# Nanobody mutations around a tryptophan of a Hyphomicrobiales surface antigen domain

A tryptophan on one strand of the target, a surface antigen domain-containing protein from Hyphomicrobiales, lay against all three CDRs of the starting nanobody. All structures and binding changes described here were computed, and none was measured.

Target sequence: MSDDDQLVTGSLKPQPVALSVPTGDAPQGIATTDWAQAKVALDQALKSRDTGASMPWQNTITGARGTSTPLGALKDNGCRDFRIGVVDSTGEHWVQGEACRDGKGTTLSQVRVLGRA

Starting nanobody: EVQLLESGGGEVQPGGSLRLSCAASGFSFRTANNSWYRQAPGKQREWVSVIMTDGATFYAESVKGRFTISRDNAKNTLYLQMSSLRAEDTAVYYCTSIDWGPSISEPSKLYWGQGTLVTVKP

Computed backbone of the complex, before any changes:
Amino acid sequence: MSDDDQLVTGSLKPQPVALSVPTGDAPQGIATTDWAQAKVALDQALKSRDTGASMPWQNTITGARGTSTPLGALKDNGCRDFRIGVVDSTGEHWVQGEACRDGKGTTLSQVRVLGRA
Amino acid sequence: EVQLLESGGGEVQPGGSLRLSCAASGFSFRTANNSWYRQAPGKQREWVSVIMTDGATFYAESVKGRFTISRDNAKNTLYLQMSSLRAEDTAVYYCTSIDWGPSISEPSKLYWGQGTLVTVKP
Repeated sequence: MSDDDQLVTGSLKPQPVALSVPTGDAPQGIATTDWAQAKVALDQALKSRDTGASMPWQNTITGARGTSTPLGALKDNGCRDFRIGVVDSTGEHWVQGEACRDGKGTTLSQVRVLGRA
Repeated sequence: EVQLLESGGGEVQPGGSLRLSCAASGFSFRTANNSWYRQAPGKQREWVSVIMTDGATFYAESVKGRFTISRDNAKNTLYLQMSSLRAEDTAVYYCTSIDWGPSISEPSKLYWGQGTLVTVKP
């Protein structure tokens, strides 16, 4: 289990700018630092009692922008579907997946990039 | 059957305005993401704007401040209001929609319209 100890374990504090990247690799075609911003926004959206609203984000270094949106209600397995949009200099990119929160943080699974435009 | 039917293209002088429309049918328009793309003669297709399911809008830098995307869910229609048009805006404009599947394990479907020509005369 020592390899898992190198990952940042979940932080309970909201941290909008100082990112850890604990929950997986950036999807194909999305810059790592953009993906990190999108995940922070998703985590913030998942914590909010304000329903369903997209959490906007931007990366002032790359110029990318986007939204991170939980979809639907909390499922029986304790997870929610999500959609992340990334708009960068090459256009729009779309990612869907499942986000599961526990006391340690947010874990993403089933992450898929929309096939083509 | 899915259809995306663009209209509103035509000739306009520089500085003019046009409003493009895209009538959609055959899928759940209200829950789709809707975008405009364009392709000038001899150039690659480029993204113009998107309106997301939650209403958030984004624009390519080249059109920001001049174009406005909107939609009317009651009419299943996507709009692009174009203002301050320039010669470099001459292109065929395509409406696109992403029809999200019933679950994230299903492939999403991307639809394209046939396009409407916008010509900005020099």

Numbering runs sequentially along each chain and follows no antibody scheme. Every mutation was in the binder, and each mutant was compared with its parent, the best design up to that point.

## CDR2 and CDR3 against the strands

With V50Y and F58Y introduced into CDR2, the parent was predicted to remain by far the better binder. Val50 had rested against target Glu92, and Phe58 against target Arg65, Gly66 and Val87. The mutant could not be placed reliably, so crowding by the larger side chain at position 50 was only a possible explanation.

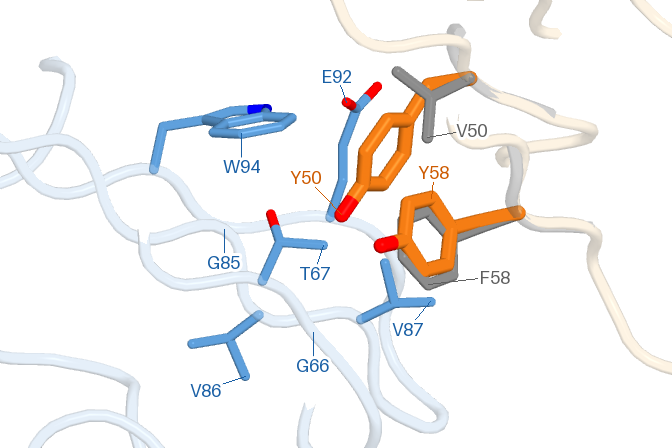
V50Y and F58Y laid onto the parent's pose near target Gly66, Val87 and Glu92, with old side chains gray, new ones orange and target residues blue. Each close-up shows one of several predicted models, with close polar atoms joined by dashes; the description keeps to bonds found in a majority of the models.

The mutant carrying F58M, W100Y, S105Y and S108T was modelled as a much worse binder than the parent. Besides removing the Phe58 ring, it altered CDR3, where Trp100 had met target Arg83, Trp94 and Gln96, Ser105 had grazed target Arg112, and Ser108 had touched target Leu114. No dependable pose emerged to show which change mattered.

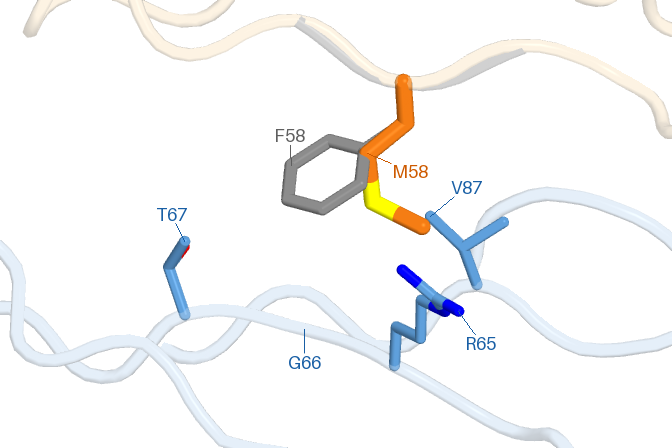
F58M laid onto the parent's pose beside target Arg65, Gly66, Thr67 and Val87.

Between the parent and the W100F mutant, neither was the better predicted binder, and the parent was retained. The smaller ring kept target Arg83 and Trp94 and exchanged Gln96 for Leu114, while binder Ile104 picked up Gln96. The indole of tryptophan therefore seemed dispensable.

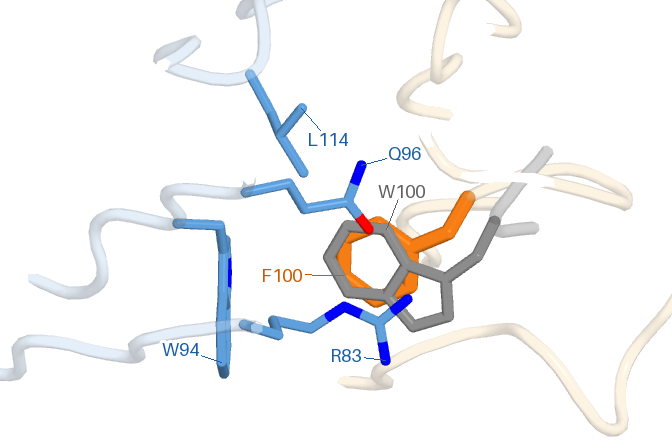
W100F with target Arg83, Trp94, Gln96 and Leu114.

By prediction, T53S, D54S, F58K and S108T together would make binding far weaker. Binder Asp54 had hydrogen-bonded to target Ser54, and Thr53 had skimmed target Arg83. A lysine at position 58 might have been repelled by target Arg65, but the pose was too uncertain to confirm this.

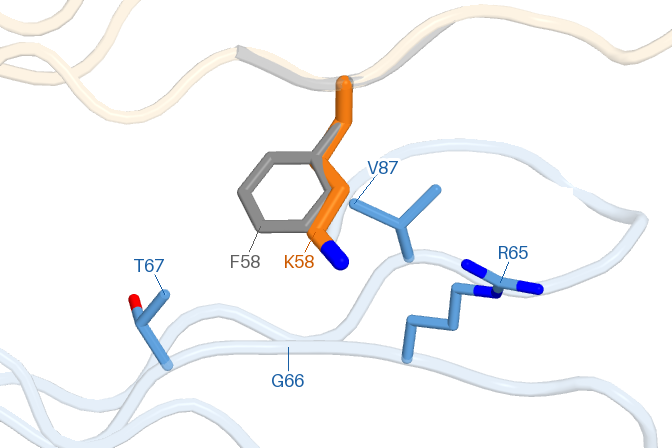
F58K superimposed on the parent's pose, with target Arg65, Gly66 and Val87.

T53D alone left the nanobody's predicted binding about the same and was not kept. Although its charge complemented target Arg83, the aspartate only brushed that residue, as threonine had. Elsewhere, binder Ile104 gained contact with target Gln96.

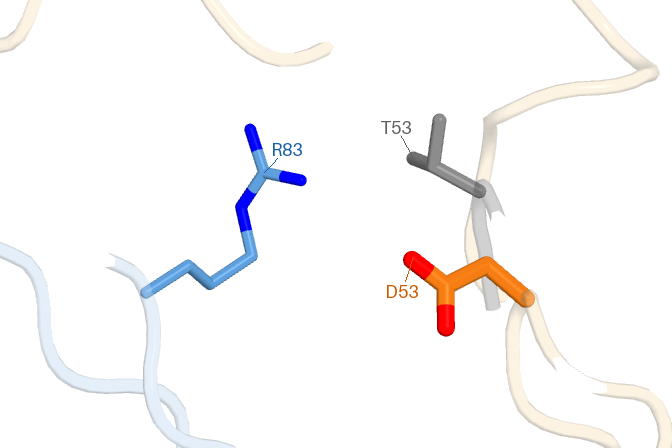
T53D beside target Arg83.

The binder was next changed by V50H, F58W, W100D and I104N, and severe impairment followed in the prediction. Ile104 had lain against target Asp81, Gly97, Glu98 and Gln110. Making both it and Trp100 polar plausibly cost CDR3 its hydrophobic packing, although without a credible pose the enlarged CDR2 side chains were equally suspect.

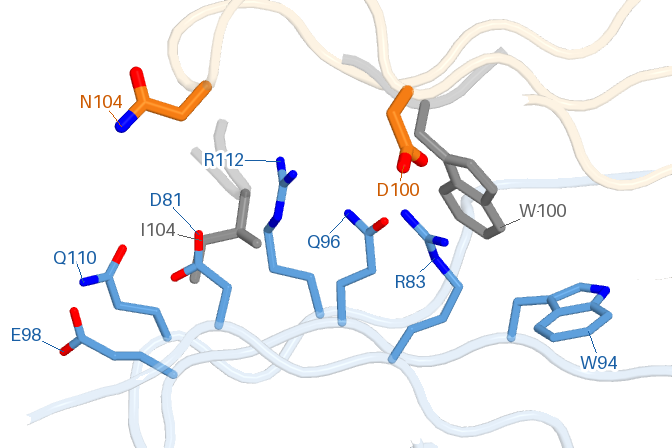
W100D and I104N laid onto the parent's pose near target Asp81, Arg83, Trp94 and Gln96.

## Around target Arg83, Thr67 and Ser54

Once T53D, A56H, I98R and W100F were combined, the parent was predicted to be outperformed by a wide margin. Asp53 now formed a salt bridge with target Arg83, and His56 settled on target Thr67, which alanine had scarcely reached. Arg98 preserved the contact with target Trp94, extended to Leu114 and hydrogen-bonded to the Gly115 backbone, while Phe100 lay against target Arg83, Trp94 and Leu114.

Because T53D and W100F had each been neutral alone, the gain probably came from the other mutations or from the combination. This mutant became the parent.

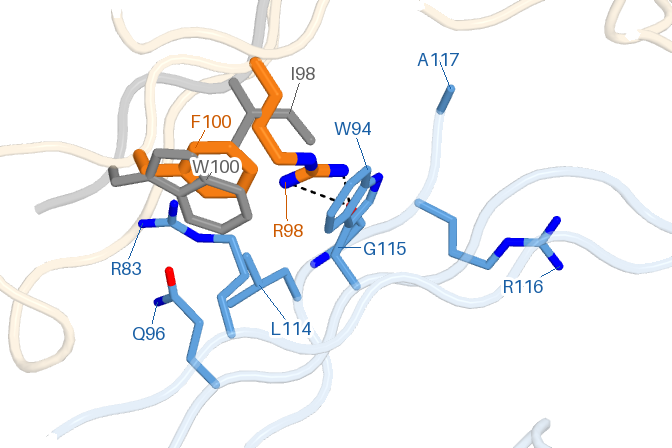
I98R and W100F with target Arg83, Trp94, Leu114 and Gly115.

The mutant with D53E and H56Y was computed to be a better binder than this parent, and replaced it. Tyr56 spread across target Ser54, Pro56 and Thr67, whereas Glu53 gave up the salt bridge and only skirted target Arg83. Aromatic rings pack well on proline, making tyrosine the likelier contributor, though it was not tested alone. A hydrogen bond to target Glu92 also passed from binder Tyr37 to Asn33.

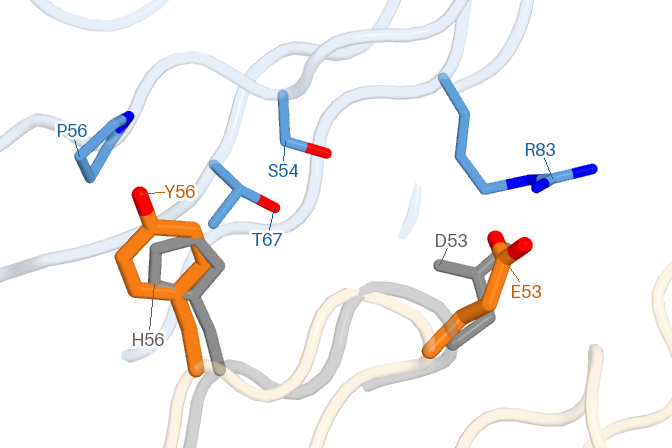
D53E and H56Y with target Ser54, Pro56, Thr67 and Arg83.

Of the parent and the mutant bearing D54E, F100I, I104P and L110F, the better predicted binder was the parent, by far. Ile100 held target Arg83 but lost Trp94 and Leu114, and Pro104 lost target Gln96 and Gly97. Glu54 no longer hydrogen-bonded to target Ser54. An added contact between Phe110 and target Arg116 apparently could not offset these losses.

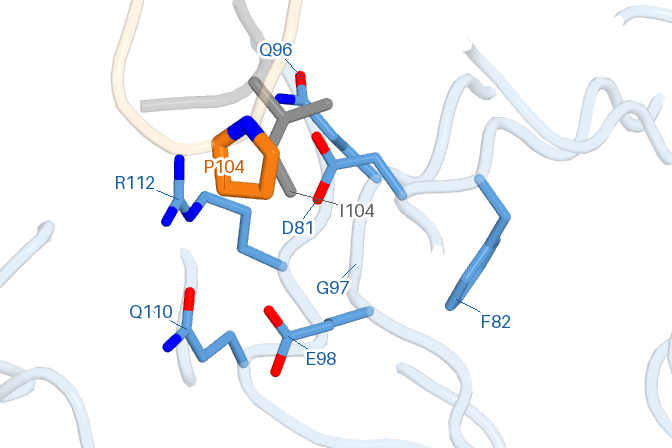
I104P with target Asp81, Gln96, Gly97 and Arg112.

According to the prediction, D54G would make binding stronger, and it was carried forward. Glycine surrendered the hydrogen bond to target Ser54, but binder Met52 gained target Gly66 and Gly85, and Glu53 reached target Thr69. Binder Lys64 also no longer sat near the like charge of target Arg65. Removing the side chain may have let CDR2 settle more closely, outweighing the lost bond and some lost packing by binder Trp47 and Phe58.

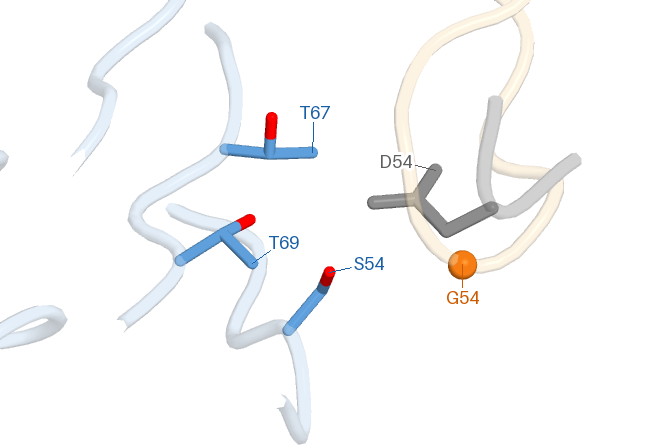
D54G with target Ser54, Thr67 and Thr69.

## The CDR2 face

M52W, E53V, R98S and I104K made the nanobody a far worse predicted binder, with no trustworthy pose. In the parent, Met52 had fitted among target Gly66, Thr67, Gly85 and Trp94, a space perhaps too tight for tryptophan. The mutations also removed Glu53, by then salt-bridged to target Arg83, and the Arg98 side chain that bonded to target Gly115, while putting a charge at a packed CDR3 position.

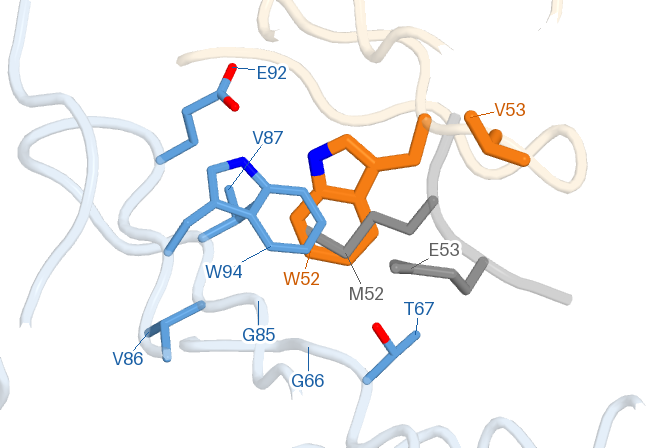
M52W and E53V with target Gly66, Thr67, Gly85 and Trp94.

The binder then received V50P, Y56V, P107L and L110V, and the computed consequence was a large impairment. Pro50 retained little contact with target Glu92, and Val56 lost target Ser54. Positions 107 and 110 kept their previous contacts, but binder Tyr59 lost its backbone hydrogen bond to target Arg65. This pattern suggested a disturbed CDR2, possibly because proline fits poorly in a strand.

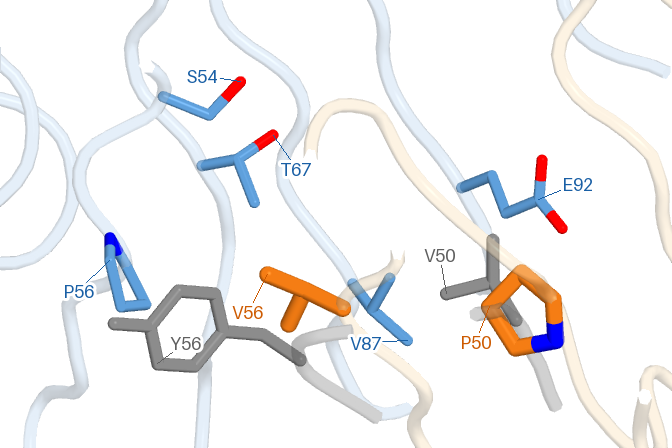
V50P and Y56V with target Ser54, Pro56, Thr67 and Glu92.

With G54H, Y56N, F58H and F100W in place, the parent was expected to stay much the better binder. Asn56 lost target Ser54 and Pro56 and hardly reached Thr67, and the packing that Met52 and Glu53 had gained with Gly54 disappeared. A hydrogen bond from His58 to target Arg65 did not compensate. Trp100 kept the partners of Phe100, which pointed toward CDR2 as the cause.

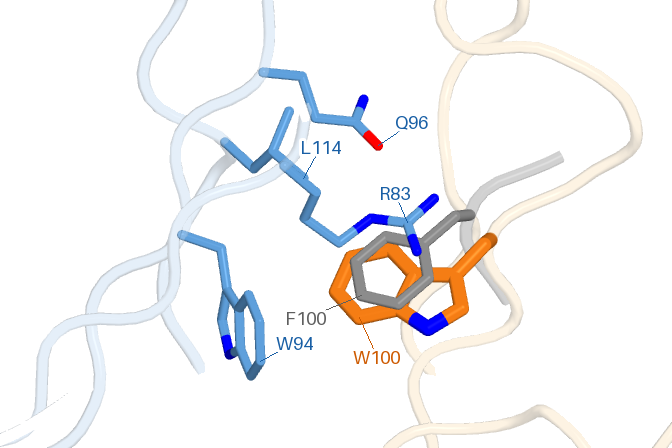
F100W with target Arg83, Trp94, Gln96 and Leu114.

## Target Trp94 and the surrounding binder loops

The N33M mutant was modelled as about as good a binder as the parent, and was not adopted. Methionine at this CDR1 position stayed against target Trp94 but dropped the hydrogen bond to Glu92. That bond may have been expendable because binder Ser35 and Trp47 also bonded to the glutamate.

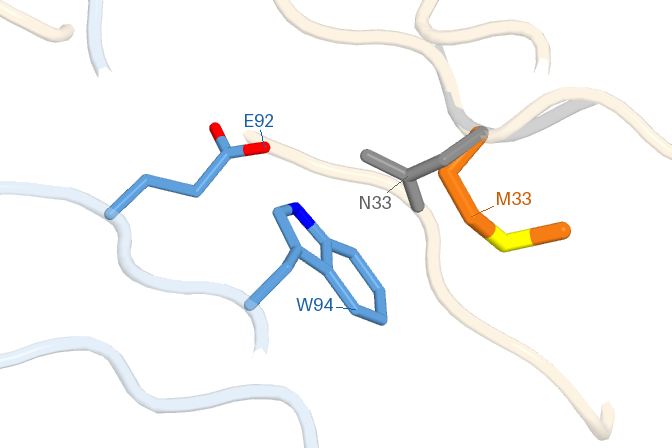
N33M with target Glu92 and Trp94.

Between the parent and the mutant with F58H and F100N, the prediction favored the parent. His58 kept target Arg65 and Gly66, but Asn100 lost target Trp94 and Leu114, as Ile100 had. Binder Asn33 and Trp47 also lost their bonds to target Glu92, though Tyr37 gained one. The missing ring at position 100 was a plausible cause, but was not isolated.

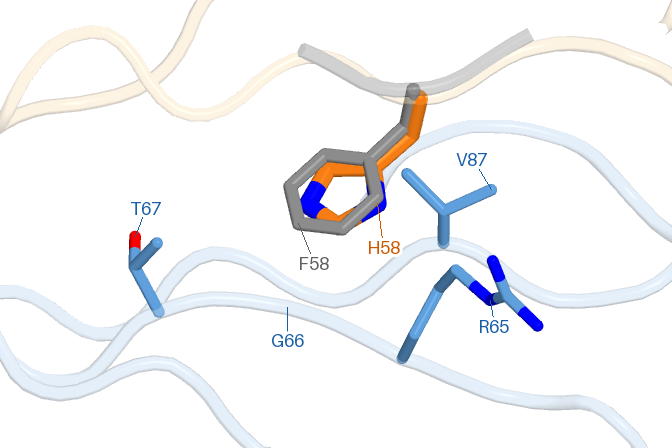
F58H with target Arg65, Gly66, Thr67 and Val87.

As modelled, P102R would make little difference to binding, so the parent stood. Neither side chain at this CDR3 position engaged the target steadily. Binder Glu106 lost its backbone hydrogen bond to target Arg112 without evident cost.

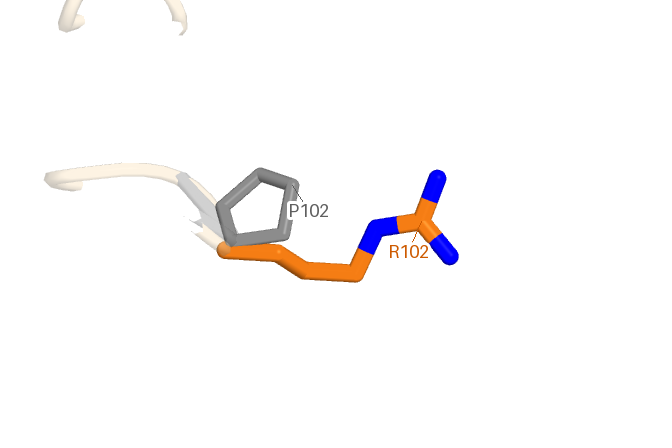
P102R, with no target residue near enough to be drawn.

## The interface as a whole

The best design carried T53E, D54G, A56Y, I98R and W100F, and was predicted to bind far better than the start.

Final nanobody: EVQLLESGGGEVQPGGSLRLSCAASGFSFRTANNSWYRQAPGKQREWVSVIMEGGYTFYAESVKGRFTISRDNAKNTLYLQMSSLRAEDTAVYYCTSRDFGPSISEPSKLYWGQGTLVTVKP

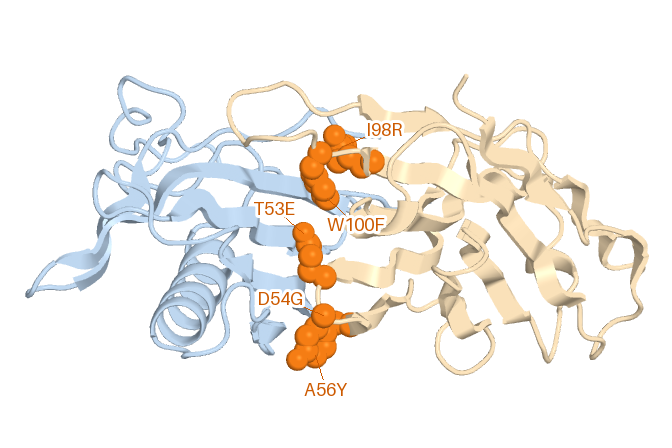
The final complex, with the target pale blue, the binder pale orange and side chains that differ from the start as orange spheres.

The predictions favored a binder that covered target Trp94 and Leu114, with an aromatic ring at position 100 and an arginine at 98 reaching the target's Gly115 backbone. In CDR2 they favored glycine at 54, tyrosine at 56 over target Pro56, and an acidic residue at 53 near target Arg83, although only the glycine's benefit was shown alone. Binder Val50, Met52, Phe58 and Ile104 supplied hydrophobic packing, while Ser35 and Trp47 hydrogen-bonded to target Glu92. Positions 33 and 102 each tolerated the one substitution tried.

The predictions disfavored combinations that put bulk or proline at position 50, shortened Tyr56, replaced Phe58 or Ile104, or removed the ring at 100.